# Side Chains at an Antibody Interface with a STAS/SEC14 Domain Protein

The target, a STAS/SEC14 domain-containing protein from Reyranella: MPLGWTRSDEFGILTVVGQGDVGRRDIEDYLNATVREGTKAHAKLVDVTASNLNLDRDDLESVARTLLEYGIGGGAGPVALVVHGALNIDMAVLLKQRVGPRPFRIFTDPLDARGWLMTLVRPLPPDPTPR

The starting antibody Fv: VH: QVQLVQSGAEVKKPGSSVKVSCKASGYTFSLSSISWVRQAPGQGLEYLGYISIRFGGMNYNEKFKGRVTITADKSTSTAYMELSSLRSEDTAVYYCARGLNPILGSNDDSVWGQGTMVTVSS VL: DVVMTQSPLSLPVTLGQPASISCRSSQSLVYADGYIYLNWFQQRPGQSPRRLIYKVSNRQSGVPDRFSGSGSGTDFTLKISRVEAEDVGVYYCMQELGGLVTFGQGTKLEIK

Co-folded model of the target and the binder:
């Protein structure tokens, strides 16, 4: 599986790691899984430094629209996307332009990415008394 | 075949609410989105909003924010649109549609329900 | 908010003659990807709307080649090279970007 993810720590961070060719279906499967698993609101540390973003123009358009839909109505957490290579950076920039209002930043160092996310996350508040 | 079947016509008094249903079949409802559009008699199409069923987000036309609520029930493959505080100018045919939402693009053909006439009169 | 303005609102046409419908947006529809998400819909009498054209000039599957779309930025045109009786109905331009769908007012095409 080109994308794998793990829930990490009390700050609501989902760490996503890519390997090999990452295509449109892999990205869609990941997004669907965050809804199924209750992690849509988690901050995303997405490390694809070992990946190629294998998206042709039609796939890039489809992914961009899917990412925009994912963020509509709020409730999607911020994204720190860690990429290497000029082509992957170009693809990441194009995707960033289309993801709507949620915070989305591109990094080349996973420590910088995590540092930025930590400025945005807070421990989840205790469950409030039902009204 | 892909199909959207809406609930029947309704006659309502001003100040009341209406809830129109849209039952989907022939595709995976839980991985899609549904838009709502209305058309007053002799008038053009007016977008109300949509729901992303797969991601759970909604977006509404600002003109109707506060009066319109769009929901979905995955277990029955049914989307709903409720419009409150009805006025005579809300008299229209209300449509649900798949493949119309602004995010999913224009490459897929749209599928529309048959329409639900809502008449608001005293 | 994006406003879509069509002209003419009523278009009587002789069978076999060309027809042209104009649509103007209140702001540029060029999205960050360089594409323009401008659509044309047809609503025949008593029917639900159907899409004819997407992304300015692409015909939806099953749409006859006598329909063509063109335009850029804020100004768009739908053309029918030879009007047929089945083309009677109302035509709408629609933008799908800016966070919300917006329709033009519609153009009623009639055979005179």
């Amino acid at each position: 599986m080109p994308l794998g993810w793990t829930r990490s720590d009390e700050f609501g961070i989902l760490t996503v790691v890519g390997q090999g060719d990452v295509g449109r279906r892999d990205i869609e499967d990941y997004l669907n899984a965050t809804v199924r698993e209750g992690t849509k609101a988690h901050a995303k540390l997405v490390d694809v430094t070992a990946s190629n973003l294998n998206l042709d123009r039609d796939d890039l358009e489809s992914v961009a629209r899917t990412l925009l839909e994912y963020g509509i109505g709020g409730g999607a957490g911020p994204v720190a996307l860690v990429v290497h290579g000029a082509l992957n950076i170009d693809m990441a920039v194009l995707l960033k332009q289309r993801v709507g209002p949620r915070p989305f930043r591109i990094f080349t160092d996973p420590l910088d990415a995590r540092g930025w996310l930590m400025t945005l996350v807070r421990p989840l508040p205790p469950d409030p008394t039902p009204r | 075949q892909v199909q959207l079947v809406q609930s029947g016509a309704e006659v309502k008094k001003p100040g009341s609410s209406v809830k129109v249903s849209c039952k989907a079949s022939g595709y995976t409802f839980s991985l899609s989105s549904i838009s709502w559009v209305r058309q007053a008699p002799g008038q053009g199409l007016e977008y109300l909003g949509y729901i992303s069923i797969r991601f759970g987000g909604m977006n509404y036309n600002e003109k109707f924010k506060g009066r319109v609520t769009i929901t979905a029930d995955k277990s029955t493959s049914t989307a709903y649109m409720e419009l409150s505080s009805l006025r005579s100018e809300d008299t229209a045919v209300y449509y649900c549609a798949r493949g119309l939402n602004p995010i999913l693009g224009s490459n897929d053909d749209s599928v529309w329900g048959q329409g639900t006439m809502v008449t608001v009169s005293s | 908010d994006v406003v879509m303005t069509q002209s003419p609102l009523s278009l009587p046409v002789t069978l076999g003659q060309p027809a042209s419908i104009s649509c103007r947006s209140s702001q540029s529809l060029v999205y960050a990807d360089g594409y323009i998400y401008l659509n044309w819909f047809q609503q025949r009498p008593g029917q639900s709307p159907r899409r004819l054209i997407y992304k300015v000039s692409n015909r939806q599957s099953g749409v006859p080649d006598r329909f063509s779309g063109s335009g850029s930025g804020t100004d768009f045109t739908l053309k029918i090279s030879r009007v047929e009786a089945e083309d009677v109905g109302v035509y709408y331009c629609m933008q799908e970007l800016g966070g919300l769908v917006t329709f033009g007012q519609g153009t009623k095409l009639e055979i005179k």

The site is largely helical, including target residues L31, N32, R65, T66, L68, E69, Y70 and R98, with K40 and I72 in loops. Binder residues carry H: (heavy) or L: (light), target residues have no prefix, and numbering is sequential along each chain.

All structures and binding effects are computed and remain untested by experiment. Each step modifies the parent, the best design so far.

## Step 1: H:R54K and L:Y31R

Problem: H:R54 hydrogen-bonds to T66 and salt-bridges E69, while L:Y31 lies against R98 and bonds to its backbone. What happens to binding with both substitutions?

Solution: Predicted binding deteriorates sharply, and no reliable pose emerges. Lysine may lack arginine's reach, or R98 may repel L:R31, but the effects cannot be separated.

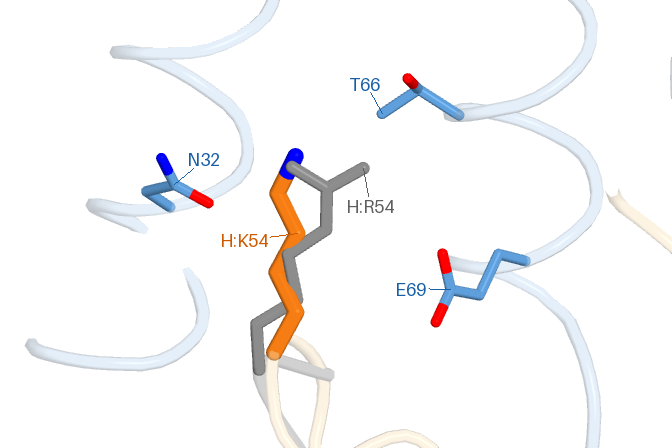
H:R54K, old side chain gray and new orange, with target N32, T66 and E69 in blue. Each close-up shows one of several predicted models, with close polar atoms joined by dashes; the text goes by what most predictions agree on, which may be fewer bonds.

## Step 2: H:F55W

Problem: H:F55 nestles among L31, V35, T66, E69 and Y70, its backbone bonding to K40. May I ask whether tryptophan is bad news?

Solution: Yes, very bad news for predicted binding. No convincing complex forms, suggesting that the double ring overfills this pocket.

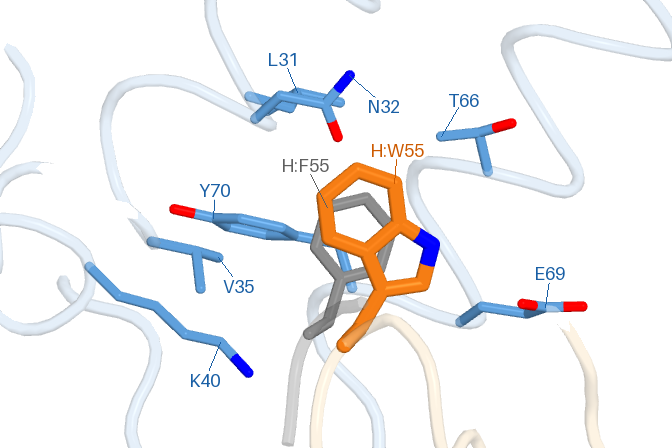
H:F55W amid target L31, V35, T66 and Y70.

## Step 3: H:P102T

Problem: H:P102, in CDR-H3, has no steady target contact. How does threonine change affinity?

Solution: It is predicted to raise it, and H:P102T is kept. Threonine only grazes R65, but H:L104 now meets L68 and I72. Removing proline's constraint may let the loop settle, outweighing the lost contacts of H:I103 with R65 and L:Y35 with R57, and a like-charge approach of L:K55 to R65.

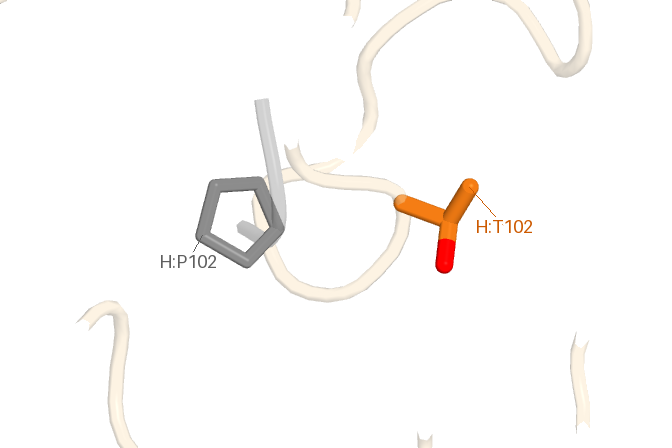
H:P102T, with no target residue close enough to draw.

## Step 4: H:F55V

Problem: H:F55 still occupies the pocket between L31 and Y70. Is binding impaired by valine?

Solution: Yes, modeled binding is severely impaired, with no dependable pose. Valine is hydrophobic but probably too short. Together with tryptophan, it suggests a narrow size preference.

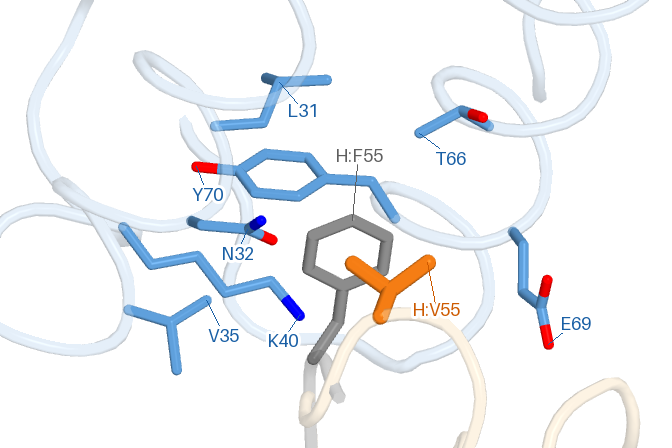
H:F55V amid target L31, V35, T66 and Y70.

## Step 5: H:I103R

Problem: H:I103, in CDR-H3, rests on L68. Will arginine let the binder engage more strongly?

Solution: Yes, stronger binding is predicted, and H:I103R joins the parent. The L68 contact survives, the H:G105 backbone bonds to R65 and E69, H:R54 presses against E69, and L:K55 no longer crowds R65. Arginine's unbranched stem may supply hydrophobic contact while letting the loop sit better.

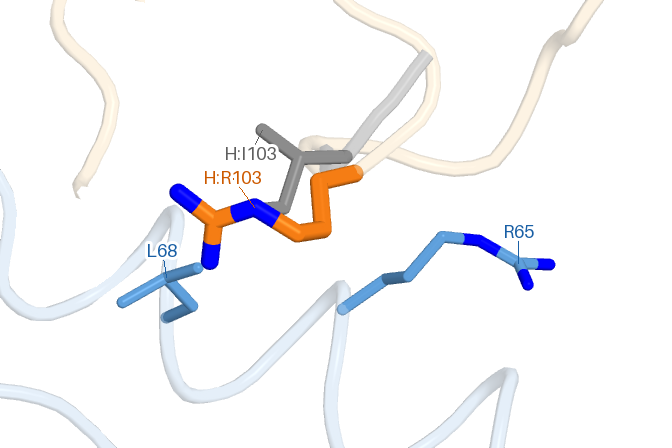
H:I103R beside target R65 and L68.

## Step 6: L:D33A

Problem: L:D33, in CDR-L1, leans on R98. Does alanine help or hurt?

Solution: Neither, by prediction, so the parent stays. Alanine scarcely reaches R98, but L:Y35 now lies against it, perhaps compensating.

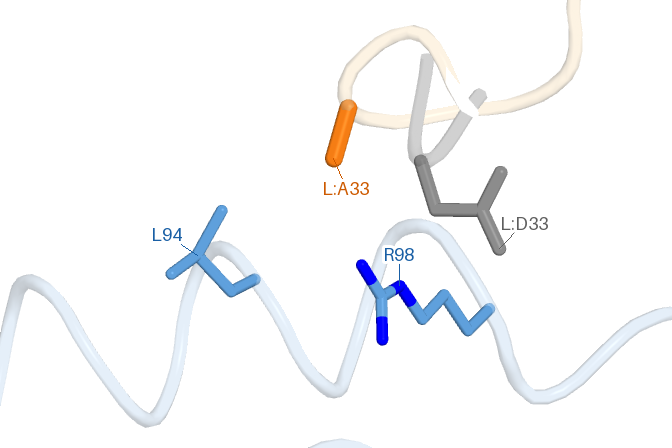
L:D33A near target L94 and R98.

## Step 7: H:R103L

Problem: H:R103 contacts the hydrophobic L68. What happens to binding with leucine here?

Solution: Predicted binding deteriorates. Leucine still meets L68, but E69 loses its packing with H:R54 and its bond to H:G105. Like isoleucine, it seems to support the neighboring contacts less well than arginine.

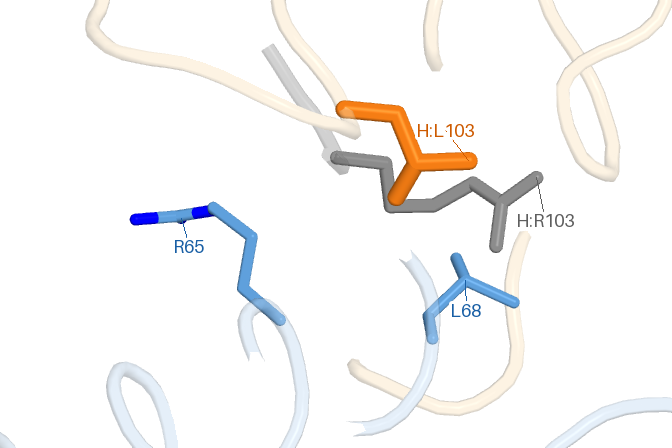
H:R103L beside target R65 and L68.

## Step 8: H:L104E

Problem: H:L104 lies across L68, E69 and I72. Is glutamate bad news here?

Solution: Yes, computed binding suffers greatly. Glutamate holds no steady contact, both H:G105 bonds vanish, and H:R54 loses its packing against E69. A carboxylate probably suits neither the hydrophobic patch nor its acidic neighbor.

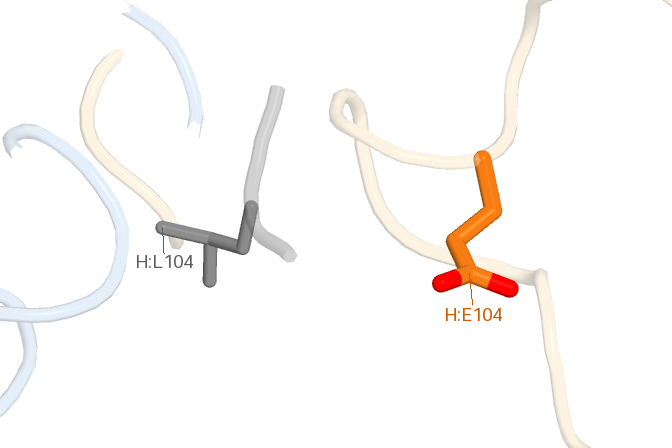
H:L104E, with the parent laid onto the new pose and no target residue near enough to draw.

## Step 9: H:S52H and H:R54N

Problem: In CDR-H2, H:S52 hydrogen-bonds to E69, while H:R54 engages E69 and T66. How do these substitutions change affinity?

Solution: They are expected to lower it steeply, and no credible pose remains. Histidine may crowd E69 while asparagine removes its charge partner, though either could dominate.

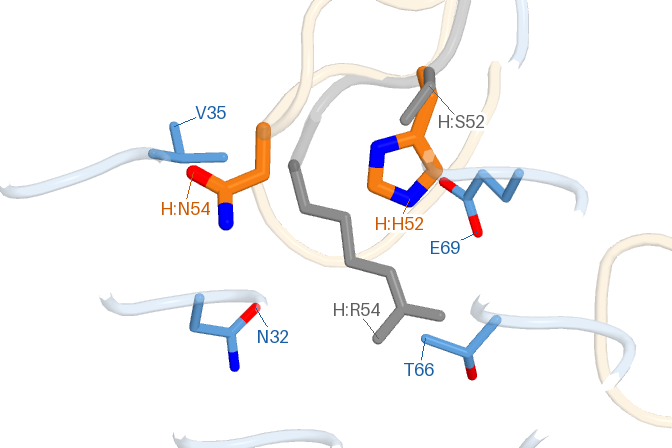
H:S52H and H:R54N laid onto the parent's pose, near target N32, V35, T66 and E69.

## Step 10: H:S33G and H:D109E

Problem: H:S33, in CDR-H1, brushes E69, and H:D109, in CDR-H3, has no lasting contact. Is binding impaired by this pair?

Solution: Not at all; predicted binding is enhanced, and both are carried forward. Neither new residue steadily touches the target, so the contacts do not explain the gain or assign the credit.

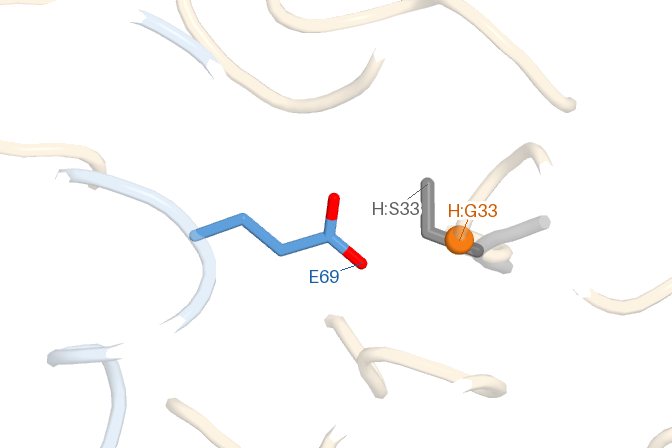
H:S33G near target E69.

## Step 11: L:A32Q

Problem: L:A32, in CDR-L1, just reaches Q97. Will glutamine let the binder engage more strongly?

Solution: No, about as strongly in the model, and the parent stands. Glutamine rests on Q97 and bonds to the backbones of K96, Q97 and V99, and its neighbors gain contacts too. The cost of ordering and desolvating it may cancel these gains.

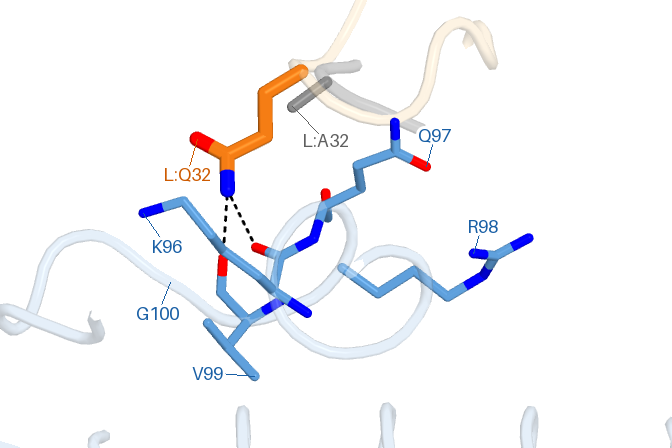
L:A32Q beside target K96 through G100.

## Step 12: H:R54N and H:N59Y

Problem: H:R54 bonds to T66 and pairs with E69, while H:N59 skims I72. Do these substitutions help or hurt?

Solution: They hurt predicted binding. H:N54 bonds to N32 instead, and tyrosine still only skims I72. The lost salt bridge is the likeliest cause, though neither substitution is tested alone.

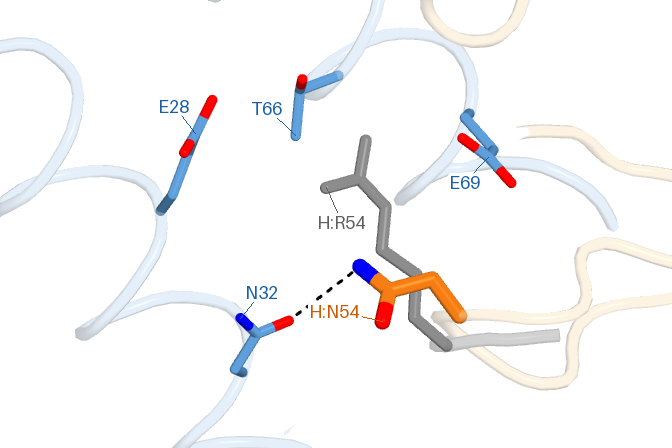
H:R54N among target E28, N32, T66 and E69.

## Step 13: H:G105S and L:A32N

Problem: The H:G105 backbone bonds to R65 and E69, and L:A32 lightly touches Q97. What happens to binding with both replaced?

Solution: Predicted binding stays level, and neither is kept. Serine gives up both bonds and merely brushes R65, while asparagine settles against Q97. These effects may offset each other, or both may be small.

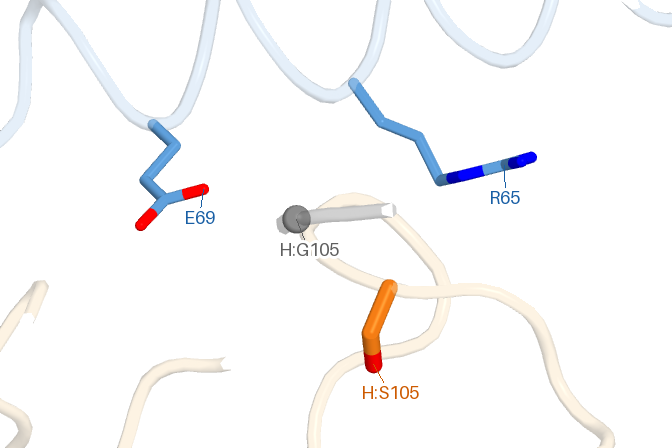
H:G105S beside target R65 and E69.

## Step 14: H:F55K and L:D33E

Problem: H:F55 sits among L31, N32, T66, E69 and Y70, and L:D33 contacts R98. May I ask whether this pair is bad news?

Solution: Yes, predicted binding falls drastically, leaving no trustworthy pose. Putting a charge in the phenyl ring's pocket is the likelier problem, though L:D33E may contribute.

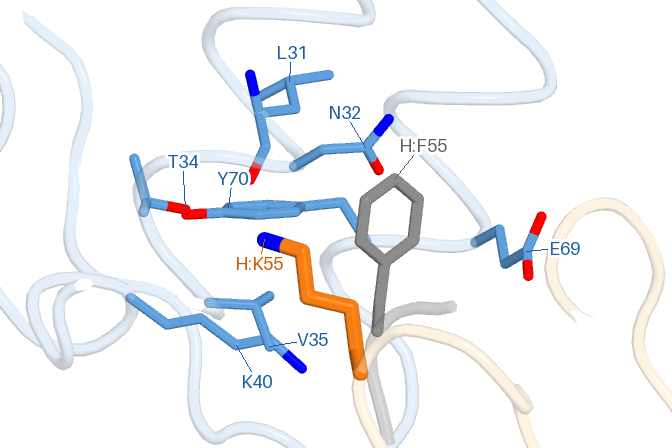
H:F55K laid onto the parent's pose, amid target L31, V35, E69 and Y70.

## The design with H:S33G, H:P102T, H:I103R and H:D109E

The best design overall: VH: QVQLVQSGAEVKKPGSSVKVSCKASGYTFSLSGISWVRQAPGQGLEYLGYISIRFGGMNYNEKFKGRVTITADKSTSTAYMELSSLRSEDTAVYYCARGLNTRLGSNDESVWGQGTMVTVSS VL: DVVMTQSPLSLPVTLGQPASISCRSSQSLVYADGYIYLNWFQQRPGQSPRRLIYKVSNRQSGVPDRFSGSGSGTDFTLKISRVEAEDVGVYYCMQELGGLVTFGQGTKLEIK

It is predicted to bind far better than the start, with a confidently modeled interface.

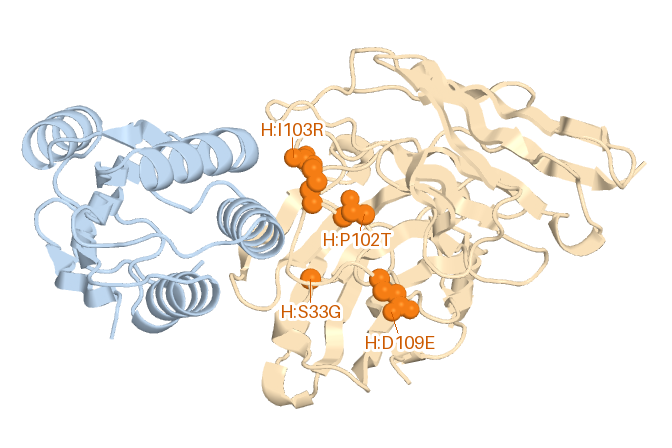
The final complex, target pale blue and binder pale orange, with substituted side chains as orange spheres.

## What this target wants

The predictions favor an interface carried by CDR-H2 and CDR-H3. H:F55 fills the pocket by L31 and Y70, while small, polar H:S52 and positive H:R54 hold E69. H:Y50 and hydrophobic H:L104 cover I72. In CDR-H3, H:T102 is preferred to proline, and H:R103, resting on L68, to branched hydrophobes. H:G33 and H:E109 are favored as a pair, for unclear reasons.

On the light chain, aromatic L:Y31 meets R98, while L:A32 and L:D33 each accept a single substitution with little predicted effect, even when hydrogen bonds are added. The predictions argue against resizing or charging H:F55, placing an acid at H:L104, and stripping E69 of its partners.